Side-chain replacements in a minibinder against a Bacillales SMI1/KNR4 family protein

A surface that mixes acidic, aromatic and aliphatic side chains, many of them on loops, poses a chemical problem: a binder must cover the nonpolar groups while finding partners for the polar groups it removes from water. This site on an SMI1/KNR4 family protein from Bacillales is such a surface.

Target sequence: MKKITEIEAIKNLELNFVKVFKNKDPFDNCFTDNIQAKLLLFPTDGYYLQEEPFNVLRQAISHFGEDDFFISEIEGDCFSKSLSSGSYEHSHWVGVTSSTFEDYTDIPIVIENAIYSTYGNWGVIISHEGHAVLGGSTDLIEQVKNLYPQCITCKQRFIEYWEHNQREYNSNIDWVNDFLKQFS

Starting 91-residue minibinder: GFSPDILELFELKEKRYLRHMRKLAERNPGKNVDKDFEYFKEKLKKKLKDENGDEFEGYDEEDLEDFDEEFDEEMEEFKGEVEELVEEFRQ

Predicted structure:
């Protein structure tokens, strides 16, 4: 994975990010109308996808001829310089579809982040609280499901996780059923 | 002490983490956050070293030990802030 620090390159990241995402909230519908199909990934591992769904995503996008992807830490105006030095607070990277899971987990992600297309046609936001939302074309999502049939249990495991949170932590789960309606 | 660039990045990442923890605590008022905090601490230390490699290039073993000690002290102080925030939602 290569860190991206050039201002023109980061502008290109933003252009692709906004084609995919209309907001940065993985507890809401964060995808633009360009995104035809959506899938819940659960669980995540801290700020990262687990190994299998990461490898599946790489294989799926490679199947459609994509060679690389972007990763961005997302909060506030993450594509603008915000430090007094004029540097970017939020980190951005480019990876290749041949990147290993070890290459991925070696990059120092410390918050919610997105993995997304260099063509602006799919993306993932990884929440701080154990799930990720994937959006893309119907064909891409179908390929992911074919490579990762275990994903069929993600919604039920997500429901059970939040029911556990309600019992153990008095969590409000009234949002869960509506949130899940967007996913195939 | 930390250099001005490291200190600024440190403070901004702590501020962002507090925003996420506020949302988490609102959703999960009784949740223990120690594992999440230790994960953040580990990744933040790595991030500071990776993104400021030029500053660490001249460090000997004693300099690295001093950095680690100062980092741990800052994180214990910050953990207190996180715990105060989370406690506001436990009612």
């Amino acid at each position: 994975m290569k860190k991206i620090t050039e201002i023109e390159a980061i502008k290109n990241l933003e252009l692709n990010f906004v084609k995919v995402f209309k907001n940065k909230d993985p507890f809401d519908n964060c995808f633009t109308d360009n995104i035809q199909a959506k899938l819940l990934l659960f669980p995540t591992d801290g700020y990262y996808l687990q190994e299998e769904p990461f490898n599946v995503l790489r294989q799926a996008i490679s199947h459609f001829g994509e060679d690389d992807f972007f990763i961005s830490e997302i909060e506030g105006d993450c594509f603008s310089k915000s430090l007094s030095s004029g540097s970017y607070e939020h980190s951005h990277w480019v990876g290749v579809t041949s990147s290993t899971f070890e290459d991925y987990t070696d990059i120092p992600i410390v918050i919610e982040n997105a993995i997304y297309s260099t063509y602006g046609n799919w993306g993932v936001i990884i929440s701080h609280e154990g799930h990720a939302v994937l959006g893309g074309s119907t064909d891409l999502i179908e390929q992911v499901k074919n490579l990762y049939p275990q994903c069929i249990t993600c919604k039920q495991r997500f429901i059970e996780y939040w029911e556990h949170n309600q019992r153990e932590y008095n969590s409000n789960i009234d949002w869960v059923n509506d949130f899940l309606k967007q996913f195939s | 002490g930390f250099s001005p660039d490291i200190l600024e990045l440190f403070e901004l990442k702590e501020k962002r983490y507090l925003r996420h923890m506020r949302k988490l605590a609102e959703r999960n008022p009784g949740k223990n956050v120690d594992k999440d905090f230790e994960y953040f601490k580990e990744k933040l230390k790595k991030k500071l070293k990776d993104e400021n490699g030029d500053e660490f290039e001249g460090y000997d073993e004693e300099d690295l030990e001093d950095f680690d000690e100062e980092f741990d002290e800052e994180m214990e102080e910050f953990k207190g802030e996180v715990e105060e925030l989370v406690e506001e939602f436990r009612q």

All structures and binding effects here are computational predictions, with no experimental measurement behind them. Each mutant is compared with its parent, the best design so far, and its replacements are kept only if it becomes the new parent.

1. P29->T is predicted to be severely damaging. In the loop between binder helices 1 and 2, proline rests against target N170, whereas threonine contacts target W162 and hydrogen-bonds to target E129. Binder R27 loses its salt bridge to that glutamate, suggesting that the rigid proline helps position its neighbours.

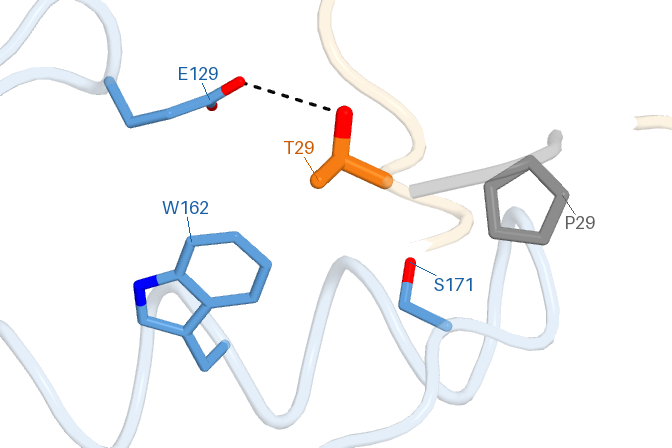
P29->T near target E129, W162 and S171, with the old binder laid onto the new pose; the old side chain is gray, the new one orange and target residues blue. These views use one predicted model apiece and draw its polar contacts as dashes; some don't hold up in repeat predictions, and the text doesn't count them.

2. With L9->V + R16->L, predicted affinity decreases. In helix 1, position 9 makes little contact before or after. Leucine at 16 still lies against target E75 and H90 and adds target I111, but an uncharged side chain cannot keep arginine's salt bridge to target E89. That loss may contribute.

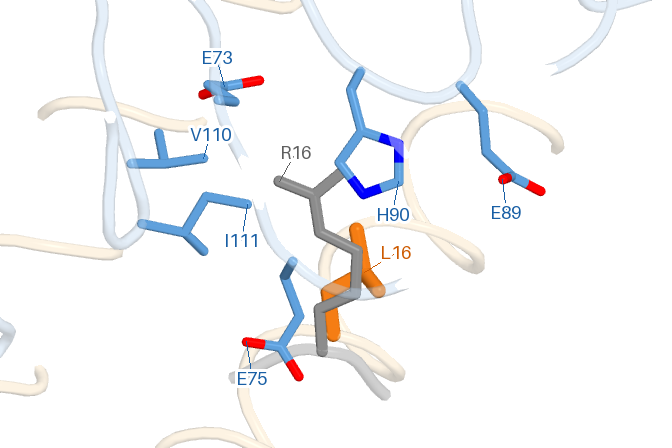
R16->L among target E75, E89, H90 and I111.

3. H20->N is predicted to impair binding. The helix 1 histidine fits against target I111, E112 and H128, which asparagine only grazes. The smaller amide probably lacks the reach to fill this space.

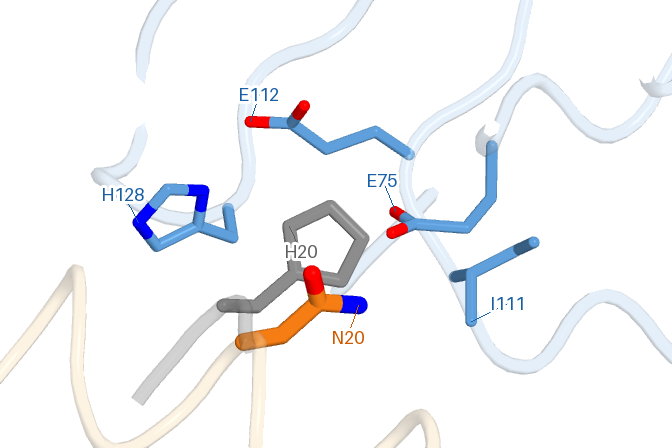
H20->N beside target I111, E112 and H128.

4. For R19->F + R27->E + K31->F, the predicted effect is strongly negative. Helix 1 loses the salt bridges from R19 to target E75 and from R27 to target E129, along with R27's packing against target W162 and W175. In the binder loop, phenylalanine cannot reproduce K31's hydrogen bond to target Y161. Removing positive charge near an acidic surface is a plausible cause, though the individual costs are unknown.

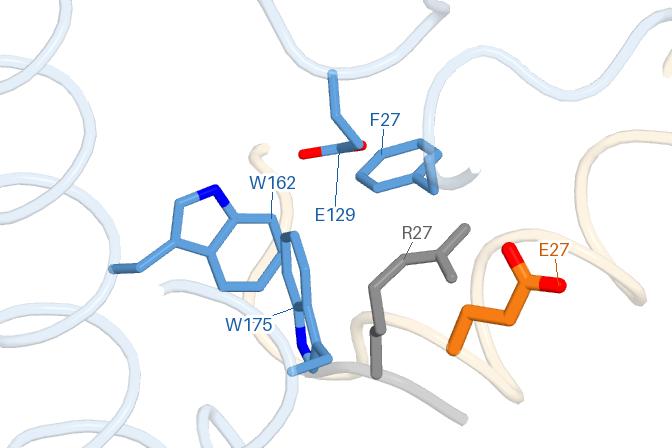
R27->E with target F27, E129, W162 and W175.

5. H20->Q is predicted to improve binding. Glutamine preserves contact with target I111 and H128 and adds a hydrogen bond to the backbone of target E112. It is one methylene longer than asparagine, which apparently brings the same amide group within reach of a partner. This mutant becomes the parent.

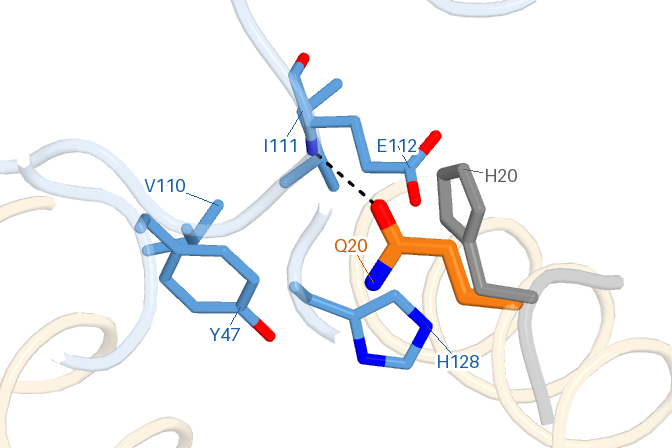
H20->Q beside target I111, E112 and H128.

6. With L12->F + G30->E + D36->K, predicted binding is greatly reduced. F12 in helix 1 adds contact with target H90, and E30 in the loop settles against target Y169. In helix 2, D36 hydrogen-bonds to target H128, while K36 bonds to that residue's backbone. These local contacts do not explain so large a decline, although binder R27 also loses its salt bridge to target E129.

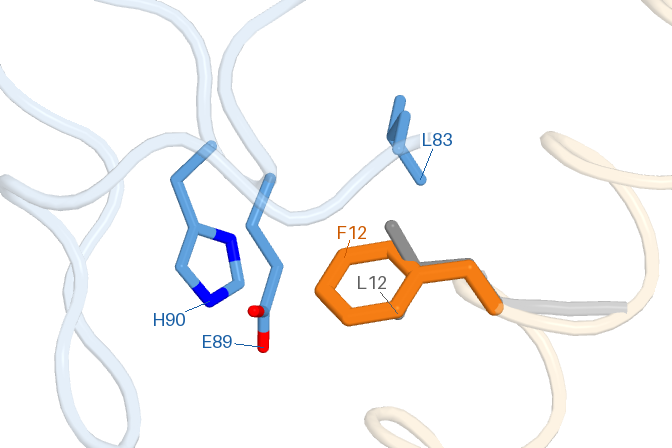
L12->F near target L83, E89 and H90.

7. G30->W + K47->D is predicted to be highly damaging. Tryptophan gains contact with target Y169. In helix 2, K47 forms a salt bridge with target E73 and hydrogen-bonds to target S91 and the backbone of target P108; aspartate retains only packing against that proline. A short acid replacing a long cation near a glutamate is the likelier cause, but it is not tested alone.

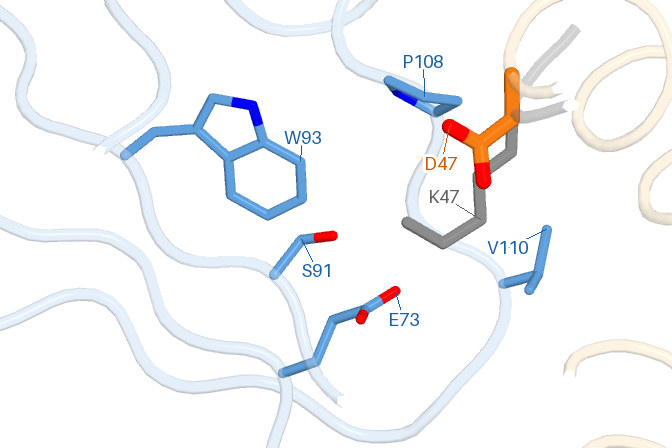
K47->D among target E73, S91, P108 and V110.

8. With K13->Y + L24->Y, predicted affinity increases. Position 13 in helix 1 exchanges a salt bridge to target E73 for hydrogen bonds to target E73 and S91, while staying against target V110. Tyrosine's ring and hydroxyl seem suited to this partly nonpolar, partly polar patch. Further along the helix, Y24 touches target H128 and E129 as leucine does. Either replacement may contribute, and both pass into the new parent.

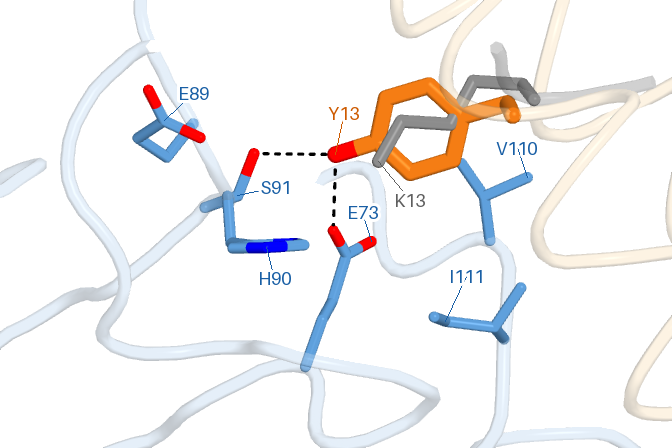
K13->Y among target E73, H90, S91 and V110.

9. R16->Q + Y24->R is predicted to be tolerated, with binding essentially unchanged. Q16 keeps contact with target E75 and H90 but gives up a hydrogen bond to the latter and contact with target I111. R24 meets target H128 and E129, as tyrosine does. The retained packing may suffice, and the parent stays.

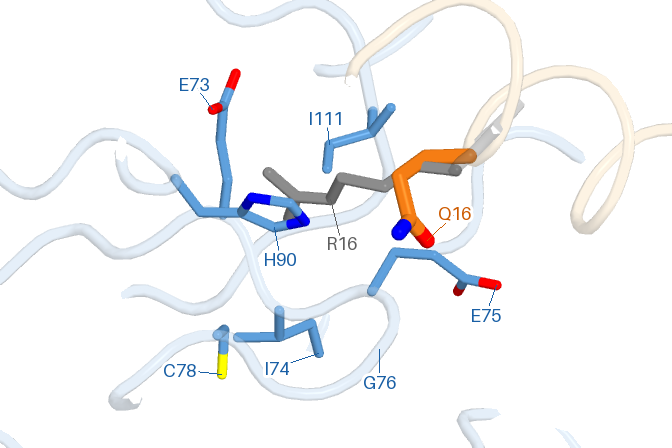
R16->Q near target E75, H90 and I111.

10. The predicted effect of K31->E + F40->Q is negative. E31 stays against target Y169 and adds target Y161, while position 40 in helix 2 moves from target V110 to target Y47. Binder Y13 also loses its hydrogen bonds to target E73 and S91. Removing the phenyl ring may unsettle that patch, though the charge reversal could matter too.

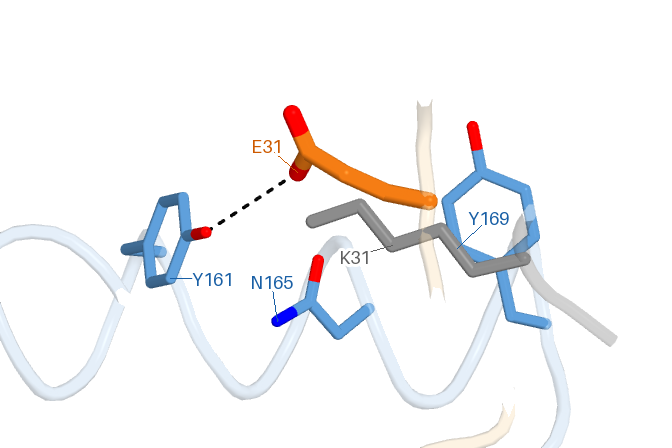
K31->E beside target Y161, N165 and Y169.

11. Y24->K + D50->M + E51->P is predicted to impair binding. K24 preserves contact with target H128 and E129, and position 50 in helix 2 goes from marginal contact to none that persists. P51 replaces a salt bridge to target K3 with a backbone hydrogen bond. Proline may strain the helix, and the binder loop also loses contacts with target Y169 and N170.

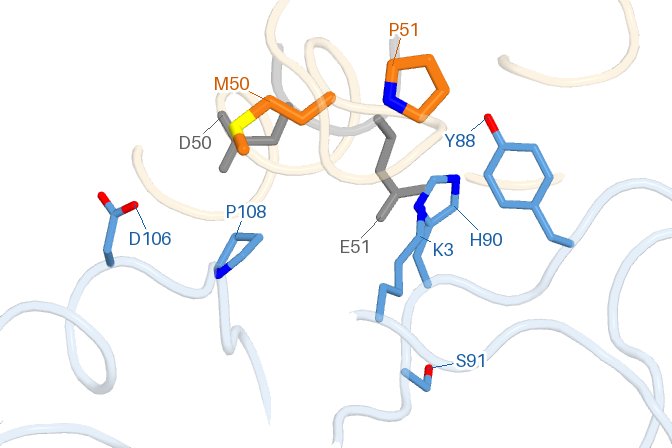
D50->M + E51->P near target K3, S91, D106 and P108.

12. For Y13->F + F40->L, predicted binding is reduced. L40 maintains contact with target V110 and adds target Y47. F13 also stays on target V110, but without a hydroxyl it cannot hydrogen-bond to target E73 and S91. This suggests a role for the hydroxyl, without excluding a cost at position 40.

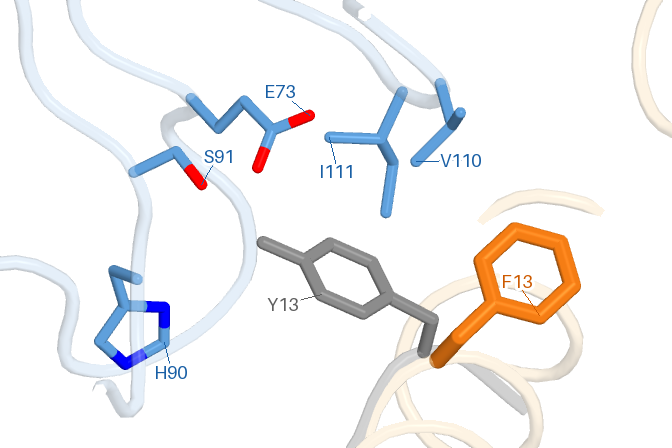
Y13->F among target E73, S91 and V110.

13. With Y17->N + Y24->F + P29->L, predicted affinity decreases sharply. Position 17 in helix 1 remains at the margin of the interface, and F24 retains contact with target H128 and E129. L29 only brushes target N170, where proline sits snugly, and binder Y13 loses its hydrogen bonds. As in the first mutant, removing proline may disturb the loop, although the other replacements cloud that inference.

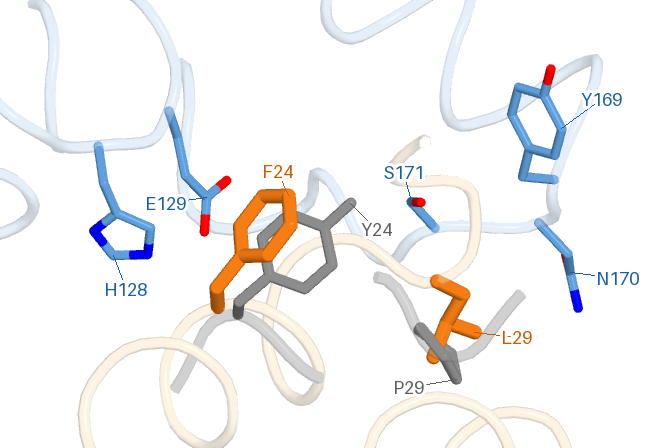
Y24->F + P29->L with target H128, E129, Y169 and N170.

14. G30->N + Y39->I + E51->V is predicted to be advantageous. N30 packs against target Y169 in place of glycine's backbone hydrogen bond. In helix 2, I39 keeps contact with target G46 and adds target Y47, while V51 trades the salt bridge to target K3 for contact with target H90. Better packing may outweigh the lost polar bonds, but no single replacement can be credited. All three enter the new parent.

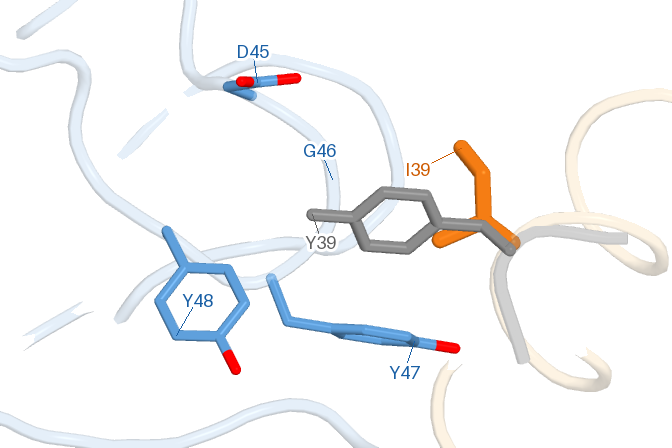
Y39->I beside target G46, Y47 and Y48.

15. R27->K + L44->R + D50->P is predicted to impair binding severely. In the parent, R27 pairs with target E129, L44 in helix 2 covers target V110, and D50 now pairs with target K3. The mutant cannot be placed reliably on the target, so its contacts are unknown. Loss of the guanidinium group, charge at a nonpolar contact and proline in a helix are all possible causes.

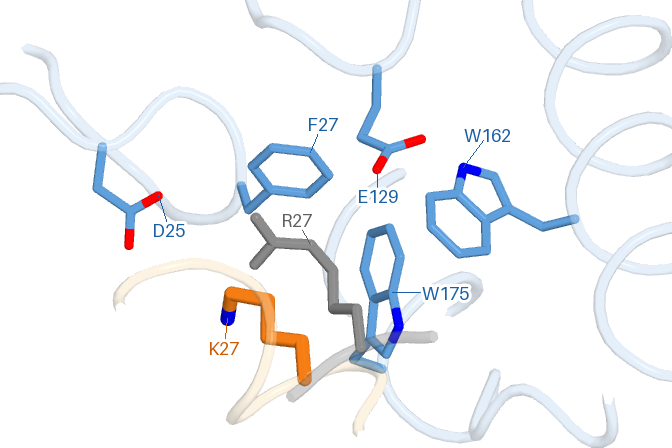
R27->K with target F27, E129, W162 and W175.

The best design is mutant 14, which carries K13->Y + H20->Q + L24->Y + G30->N + Y39->I + E51->V. Its predicted binding is greatly improved over the start, and its interface is modelled with confidence.

Final sequence: GFSPDILELFELYEKRYLRQMRKYAERNPNKNVDKDFEIFKEKLKKKLKDVNGDEFEGYDEEDLEDFDEEFDEEMEEFKGEVEELVEEFRQ

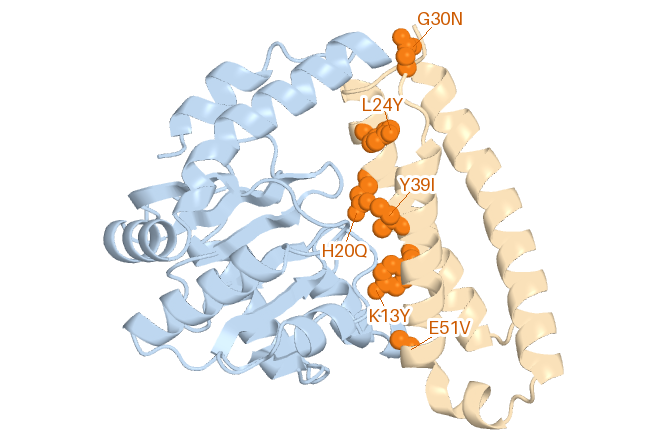
The final complex, with the target pale blue, the binder pale orange and side chains that differ from the start as orange spheres.

Against this target, the predictions favor side chains that combine packing with a polar group of sufficient reach. On binder helix 1, the clearest case is glutamine at 20, which reaches the backbone of target E112. Evidence from combined replacements supports tyrosine at 13 for target E73, S91 and V110, and arginine at 27 for target E129 and its aromatic neighbours. Position 24 keeps its contacts with varied side chains. The binder loop appears to need proline at 29, and its K31 supplies hydrogen bonds to target Y161 and N165.

On helix 2, the predictions favor lysine at 47 opposite target E73, nonpolar residues at 40 and 44 over target V110 and, more tentatively, branched aliphatic residues at 39 and 51. They argue against shortening position 20 or replacing P29 and, less directly, against acids at 27, 31 or 47 and proline at 50 or 51.